Client: What surface does the binder cover on this target, a Sel1 repeat-containing protein from Lonepinella koalarum?

Consultant: A mostly helical face in the latter half of the sequence, where aromatic and small hydrophobic side chains lie among polar ones. All structures and outcomes here are a model's predictions, presumably reasonable guesses but not measurements.

Client: The target sequence is: MLKKLLLVTMIGLSFSISIYANEIDDLMVKAEQGDEQALFDLALKYYHGDGVKQAYKQATYWYQQAAEQGVRN

The starting nanobody is: QVQLVESGGGLVQPGGSLRLSCAASGSNFRRIISGWYRQAPGKQRELVAHIFDDGGTNYADSVKGRFTISRDNAKNTVYLQMNSLKPEDTAVYYCNELSVPEGVPISDPKGRYSSWGQGTQVTVSS

Predicted structure:
Amino acid sequence: MLKKLLLVTMIGLSFSISIYANEIDDLMVKAEQGDEQALFDLALKYYHGDGVKQAYKQATYWYQQAAEQGVRN
Amino acid sequence: QVQLVESGGGLVQPGGSLRLSCAASGSNFRRIISGWYRQAPGKQRELVAHIFDDGGTNYADSVKGRFTISRDNAKNTVYLQMNSLKPEDTAVYYCNELSVPEGVPISDPKGRYSSWGQGTQVTVSS
Repeated sequence: MLKKLLLVTMIGLSFSISIYANEIDDLMVKAEQGDEQALFDLALKYYHGDGVKQAYKQATYWYQQAAEQGVRN
Repeated sequence: QVQLVESGGGLVQPGGSLRLSCAASGSNFRRIISGWYRQAPGKQRELVAHIFDDGGTNYADSVKGRFTISRDNAKNTVYLQMNSLKPEDTAVYYCNELSVPEGVPISDPKGRYSSWGQGTQVTVSS
């Protein structure tokens, strides 16, 4: 019973980690293609340190790309 | 809906100073990221400075030590103090803000808005 519970927990944790990493990777792909909402999302991820190390410089970079994309559109 | 109005631009001599203001109209919103951009004729719009809602700041290298971004939350106004102005600072200056309505999570993409002002001209010339 305990070993089955540990296995399910470890699988669940691994699945959560995989989904989280894919979210950042998916955002990066969309952001590099100029998707305005993905650019905003990346900026906020860096501002809050959500899935990445918190960094104002990176948050500024991605927000700048989003703000400039809105002007072109 | 947030509307942004810049003011304080003008003609100054090299070495002079100007203070730009960006007043946000509207109520019941949280200002997450505020900033100043500038665009010289024939060039792309470029970042000048950002201020975040926690007070963190970031500056373009070309303006560090000369420009200061600040915020007065009671007036819903963001300022750019520009000192030691140079001819290469000549541009239209735009303010920009990322905001969300009060009570709306920042993670909700439908609730957040990026707004631009109409711009104010700064000319640094002898």

I number each chain sequentially, without an antibody scheme. The first candidate has arginine in place of Asn96, a binder CDR3 residue that hydrogen-bonds to and rests against target Tyr63. Is complex formation favoured or disfavoured?

Consultant: Disfavoured, by prediction. No reliable binding pose emerges, so the new contacts are unknown. A long, charged arginine may not fit where a compact amide meets the tyrosine. The starting design remains the incumbent, the best so far.

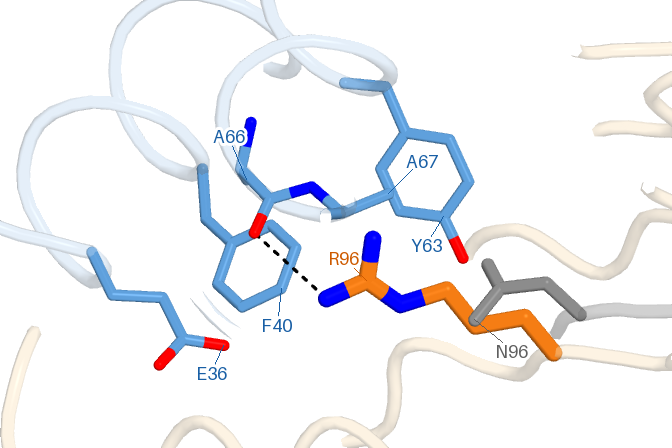
Arginine in place of Asn96 near target Phe40, Tyr63 and Ala67, with the old side chain gray, the new one orange and target residues blue. In every panel, a dashed line is a polar contact in that particular model; the description keeps to bonds found in a majority of the models.

Client: Binder Leu98, also in CDR3, lies against target Tyr63 and makes a backbone hydrogen bond to it. Does asparagine in place of Leu98 improve binding, or is it a liability?

Consultant: It's a predicted liability, and the model cannot place the binder with confidence. Asparagine could keep the backbone bond in principle, so the likelier cost is losing hydrophobic surface against the ring.

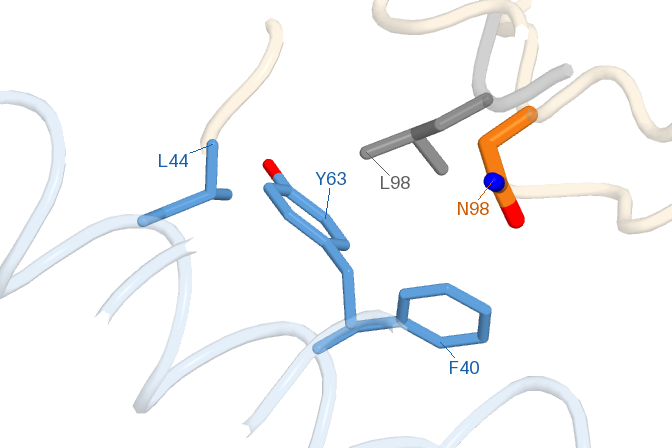
Asparagine in place of Leu98, with target Phe40, Leu44 and Tyr63.

Client: Take glutamine in place of His50 and asparagine in place of Arg112. In CDR2, His50 touches target Thr60 and Tyr63. In CDR3, Arg112 hydrogen-bonds to target Gln37, forms a salt bridge with Asp41 and touches Leu44. Is binding better, or not?

Consultant: Not. It's expected to be worse, with no dependable pose. Asparagine lacks the charge for that salt bridge and glutamine lacks histidine's ring, so either mutation could be responsible.

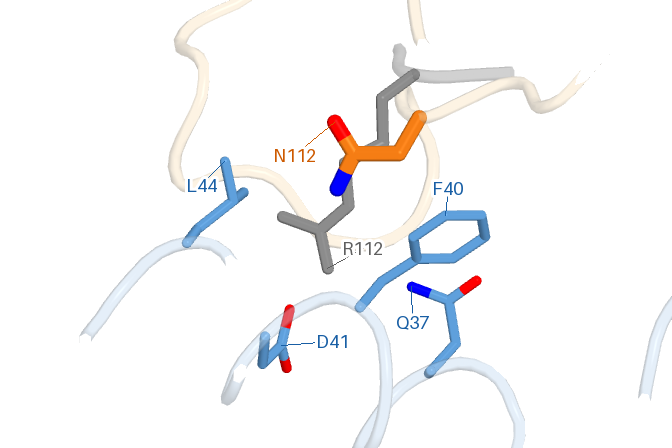
Asparagine in place of Arg112, with target Gln37, Asp41 and Leu44.

Client: Binder Phe52, in CDR2, nestles against target Tyr47, Tyr56 and Ala59, while Pro109, in CDR3, touches target Gln37. Estimate whether leucine in place of Phe52, with serine in place of Pro109, improves, impairs or maintains binding.

Consultant: Likely impairs; the predicted arrangement becomes uncertain. Leucine offers the tyrosines no flat ring, and serine may loosen a loop that proline stiffens. Their effects can't be separated.

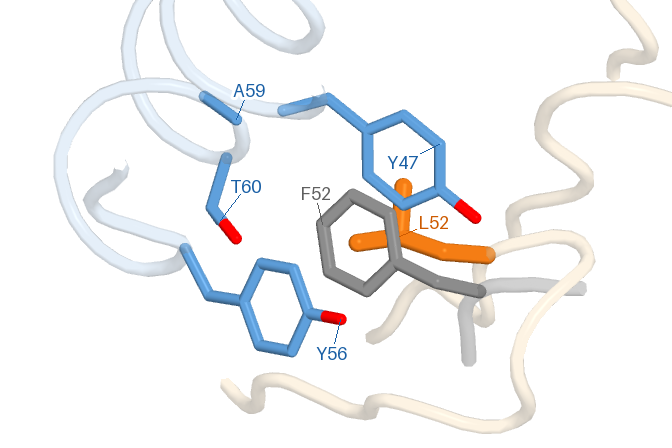
Leucine in place of Phe52, with target Tyr47, Tyr56 and Ala59.

Client: What about tyrosine in place of Phe52 at that same site, with glycine in place of Ser114? That CDR3 serine touches target Phe40 and hydrogen-bonds to Tyr63. Is the complex favoured?

Consultant: The prediction disfavours it, again without a trustworthy pose. The added hydroxyl may be hard to accommodate, or removing the serine side chain may cost too much. The starting design stays.

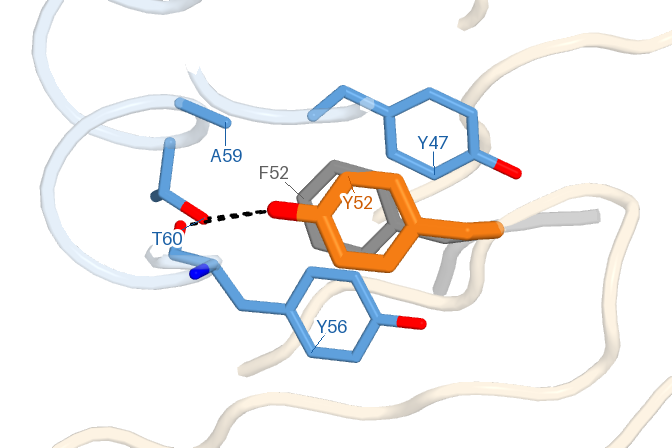
Tyrosine in place of Phe52, with target Tyr47, Tyr56 and Ala59.

Client: Binder Asn58, in CDR2, lies against target Thr60. Is tyrosine in place of Asn58 an improvement or a liability?

Consultant: It improves predicted binding greatly, and this becomes the incumbent. The tyrosine touches target Lys57 as well as Thr60, and its broad ring plausibly covers their nonpolar carbons better. Elsewhere, binder Arg112 and Trp116 gain hydrogen bonds to the backbone of target Gln37 and Ala67, respectively. Arg112 lets go of target Leu44, and binder Ile106 of target His48, suggesting that the whole interface resettles.

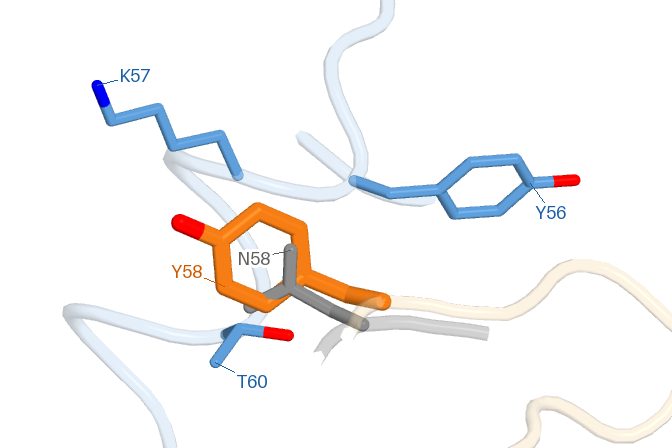
Tyrosine in place of Asn58, with target Lys57 and Thr60.

Client: Binder His50 now hydrogen-bonds to target Thr60 besides touching it and Tyr63, and Phe52 still meets target Tyr47, Tyr56 and Ala59. Is binding better with asparagine in place of His50 and alanine in place of Phe52?

Consultant: No, it's predicted to be far worse, and no convincing complex forms. Removing both rings probably hollows out the CDR2 contact surface, though I can't apportion the loss.

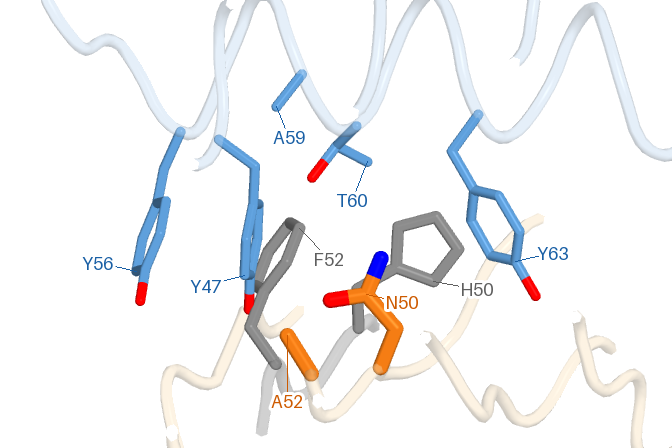
Asparagine in place of His50 and alanine in place of Phe52, with target Tyr47, Tyr56, Thr60 and Tyr63.

Client: Binder Thr57, in CDR2, only grazes target Tyr56, and Glu97, in CDR3, only grazes target Tyr63. What is your estimate for aspartate in place of Thr57 with arginine in place of Glu97?

Consultant: It likely impairs binding severely, leaving the pose unresolved. Such faint contacts don't explain that. Adding one charge and reversing another might disturb the binder's own loops.

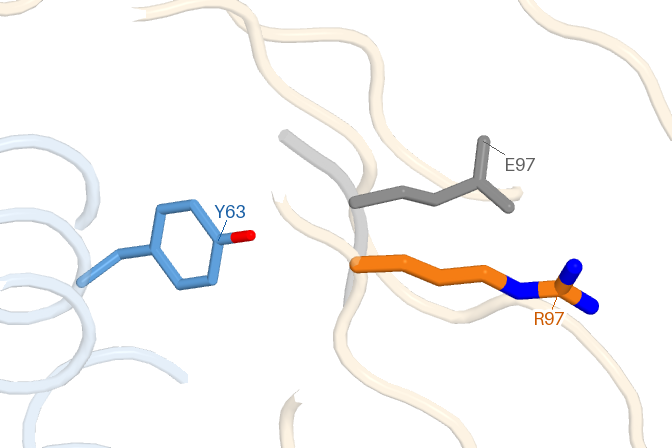
Arginine in place of Glu97, with target Tyr63.

Client: Consider glutamate in place of Asp53 and threonine in place of Ser114. In CDR2, Asp53 touches and hydrogen-bonds to target Tyr47. Ser114 touches target Phe40 and Tyr63, hydrogen-bonding to the latter. Is complex formation favoured or disfavoured?

Consultant: Favoured in the model, so both mutations enter the incumbent. Glu53 scarcely reaches Tyr47, and Thr114 trades the serine's contacts for target Ala67. Binder Arg112 also loses its bond to the backbone of target Gln37. Threonine's methyl may suit the alanine, but the contacts don't really explain the gain, and neither mutation can claim it alone.

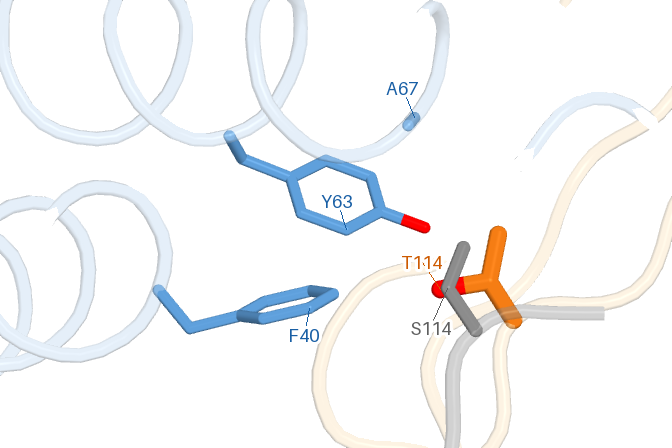
Threonine in place of Ser114, with target Phe40, Tyr63 and Ala67.

Client: Does tyrosine in place of His50 improve binding, or is it a liability? The histidine still sits against target Thr60 and Tyr63, hydrogen-bonded to the threonine.

Consultant: It's a large predicted liability. Tyrosine touches the same residues but loses the hydrogen bond. The site seems to suit histidine's compact ring and well-placed nitrogen, which would also fit the results for the candidates carrying glutamine or asparagine there.

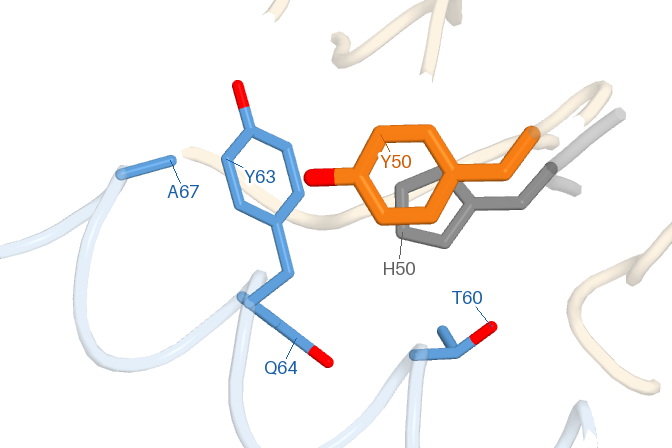
Tyrosine in place of His50, with target Thr60 and Tyr63.

Client: Binder Gly56, in CDR2, just brushes target Tyr56. Is binding better with valine in place of Gly56, or not?

Consultant: Not. It's computed to be much worse. Valine does lie against Tyr56, and binder Asp54 gains a hydrogen bond to target Tyr47. But Asp54 stops packing against Tyr56, binder His50 loses its bond to target Thr60, and binder Thr114 leaves target Ala67. A side chain here probably crowds the turn or opposes a backbone shape that glycine allows.

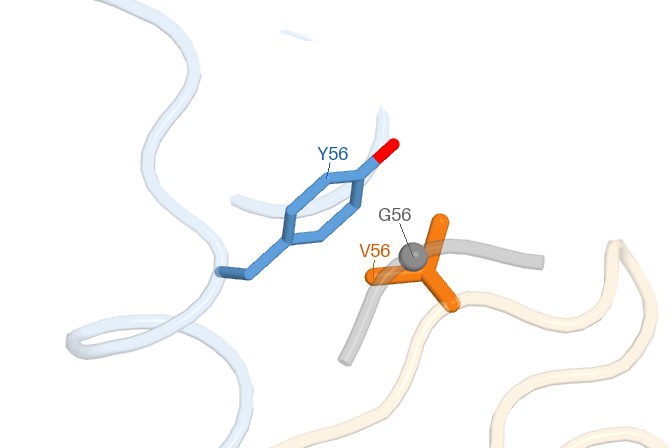
Valine in place of Gly56, with target Tyr56.

Client: Binder Tyr58 covers target Lys57 and Thr60, and Pro109 touches target Gln37. Estimate the effect of asparagine in place of Tyr58 with threonine in place of Pro109.

Consultant: It likely impairs binding. Both new residues keep those partners, although binder Thr114 loses target Ala67. Giving up the ring probably matters, since introducing it alone is predicted to help so much, but the proline's loss may contribute.

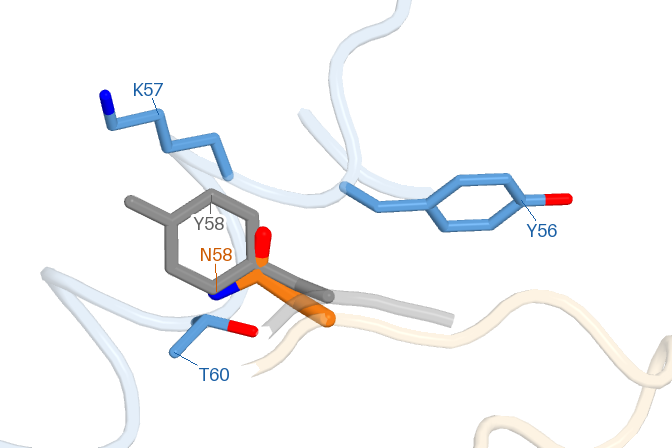
Asparagine in place of Tyr58, with target Lys57 and Thr60.

Client: Now take glutamate in place of Gly56 and methionine in place of Leu98. The glycine hardly touches target Tyr56, while the leucine meets target Phe40 and Tyr63, with its backbone bonded to the latter. Is the complex favoured?

Consultant: Strongly disfavoured, the model suggests. Methionine keeps leucine's contacts, and glutamate reaches Tyr56. However, binder Asp54 again stops packing against Tyr56, His50 loses its bond to target Thr60, and binder framework Leu47 loses contact with that threonine. The resemblance to the valine candidate points toward position 56, without clearing methionine.

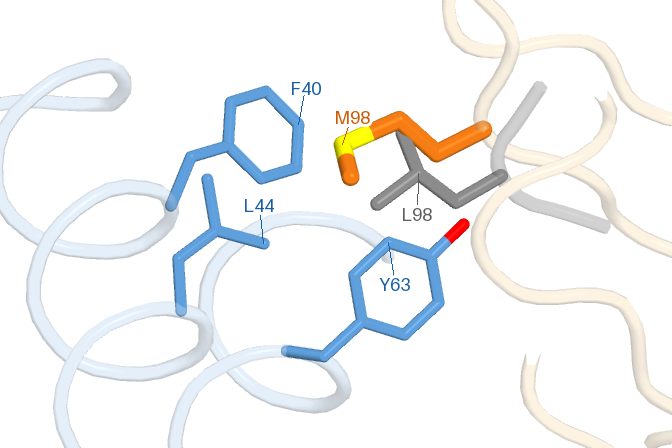
Methionine in place of Leu98, with target Phe40, Leu44 and Tyr63.

Client: Leu98 has those same contacts in the incumbent, and Thr114 rests on target Ala67. Do phenylalanine in place of Leu98 and isoleucine in place of Thr114 improve binding, or are they a liability?

Consultant: Together they improve predicted binding, and both are carried forward. Phe98 keeps leucine's contacts and adds target Leu44, while Ile114 spans target Phe40, Tyr63, Ala66 and Ala67. They appear to fill this hydrophobic patch more completely, though their separate shares are unknown.

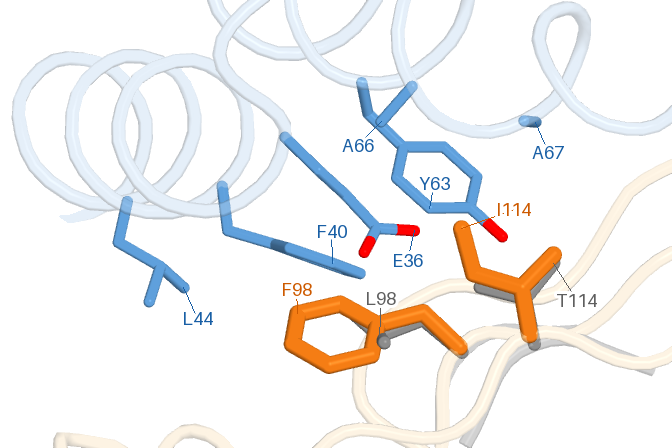
Phenylalanine in place of Leu98 and isoleucine in place of Thr114, with target Phe40, Leu44, Tyr63, Ala66 and Ala67.

Client: With the isoleucine against target Phe40, Tyr63, Ala66 and Ala67, is binding better with phenylalanine in place of Ile114?

Consultant: No, the prediction is worse. The ring keeps those partners except Ala66. Binder Asn96 loses its hydrogen bond to target Tyr63, Trp116 loses its bond to the backbone of target Ala67, and Arg112 comes off target Phe40. The ring is probably too bulky, pushing neighbouring contacts apart.

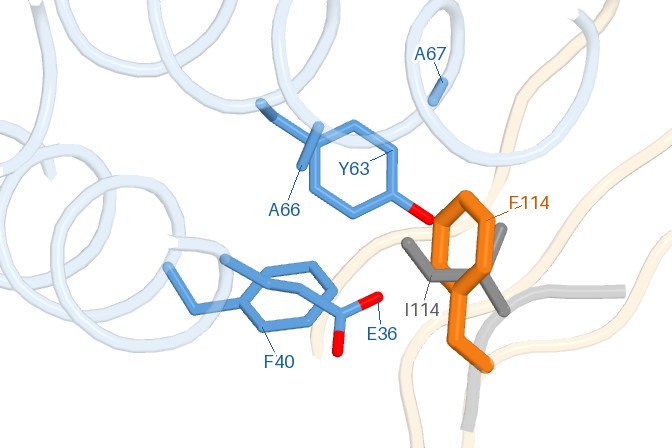
Phenylalanine in place of Ile114, with target Phe40, Tyr63, Ala66 and Ala67.

Client: Binder Asn96 both touches and hydrogen-bonds to target Tyr63. Estimate whether aspartate in place of Asn96 improves, impairs or maintains binding.

Consultant: Likely impairs. The hydrogen bond survives but the packing goes, while binder Phe52 gains contact with target Thr60. Since arginine also fares worse, a charge of either sign seems costly in this sheltered spot.

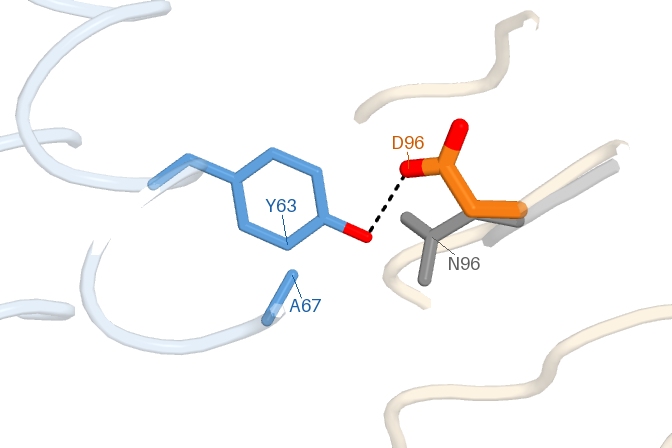
Aspartate in place of Asn96, with target Tyr63 and Ala67.

Client: Binder Phe52 remains against target Tyr47, Tyr56 and Ala59. Is complex formation favoured or disfavoured by histidine in place of Phe52?

Consultant: Heavily disfavoured in the prediction, with no credible pose. This mutation stands alone, so it implicates position 52 directly. The site appears to want a large, entirely nonpolar ring, consistent with the candidates carrying leucine, tyrosine or alanine.

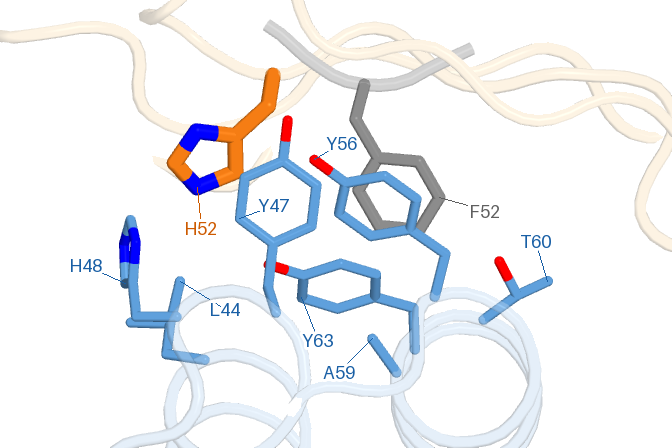
Histidine in place of Phe52, with target Tyr47, Tyr56 and Ala59.

Client: Which design is best overall?

Consultant: The incumbent, carrying Glu53, Tyr58, Phe98 and Ile114. It is predicted to bind far better than the starting nanobody, with a confidently modelled interface.

Its sequence is: QVQLVESGGGLVQPGGSLRLSCAASGSNFRRIISGWYRQAPGKQRELVAHIFEDGGTYYADSVKGRFTISRDNAKNTVYLQMNSLKPEDTAVYYCNEFSVPEGVPISDPKGRYISWGQGTQVTVSS

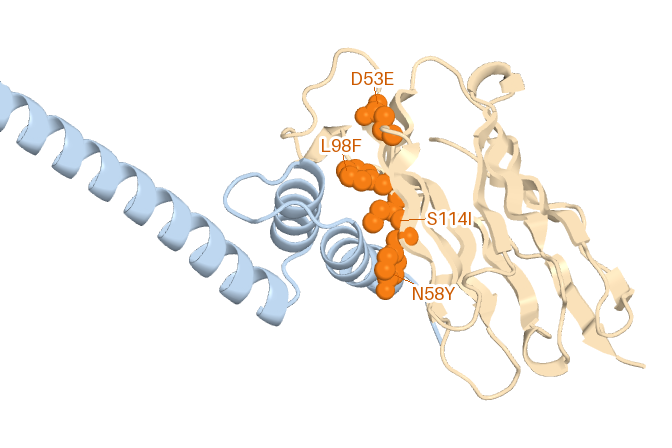
The whole final complex, with the target pale blue, the binder pale orange and side chains that differ from the start as orange spheres.

Client: So what does this target want from a binder?

Consultant: The predictions favour close packing around target Tyr63 and the neighbouring Phe40, Leu44, Ala66 and Ala67. On the binder, that means a neutral amide at 96, with phenylalanine at 98 paired with a branched, nonpolar isoleucine at 114.

In CDR2, they favour phenylalanine at 52 against target Tyr47 and Tyr56, histidine at 50 bonded to target Thr60, tyrosine at 58 over target Lys57 and Thr60, and glycine at 56. At the edges, the best model retains binder Arg112's salt bridge to target Asp41 and framework Trp116 against target Ala67 and Val71, though neither is tested alone.

They argue against charge at 96, a small polar residue at 98, a side chain at 56, a bigger ring at 50, a polar ring at 52 and an aromatic ring at 114. Extra bulk appears to pay only where it leaves the neighbouring hydrogen bonds intact.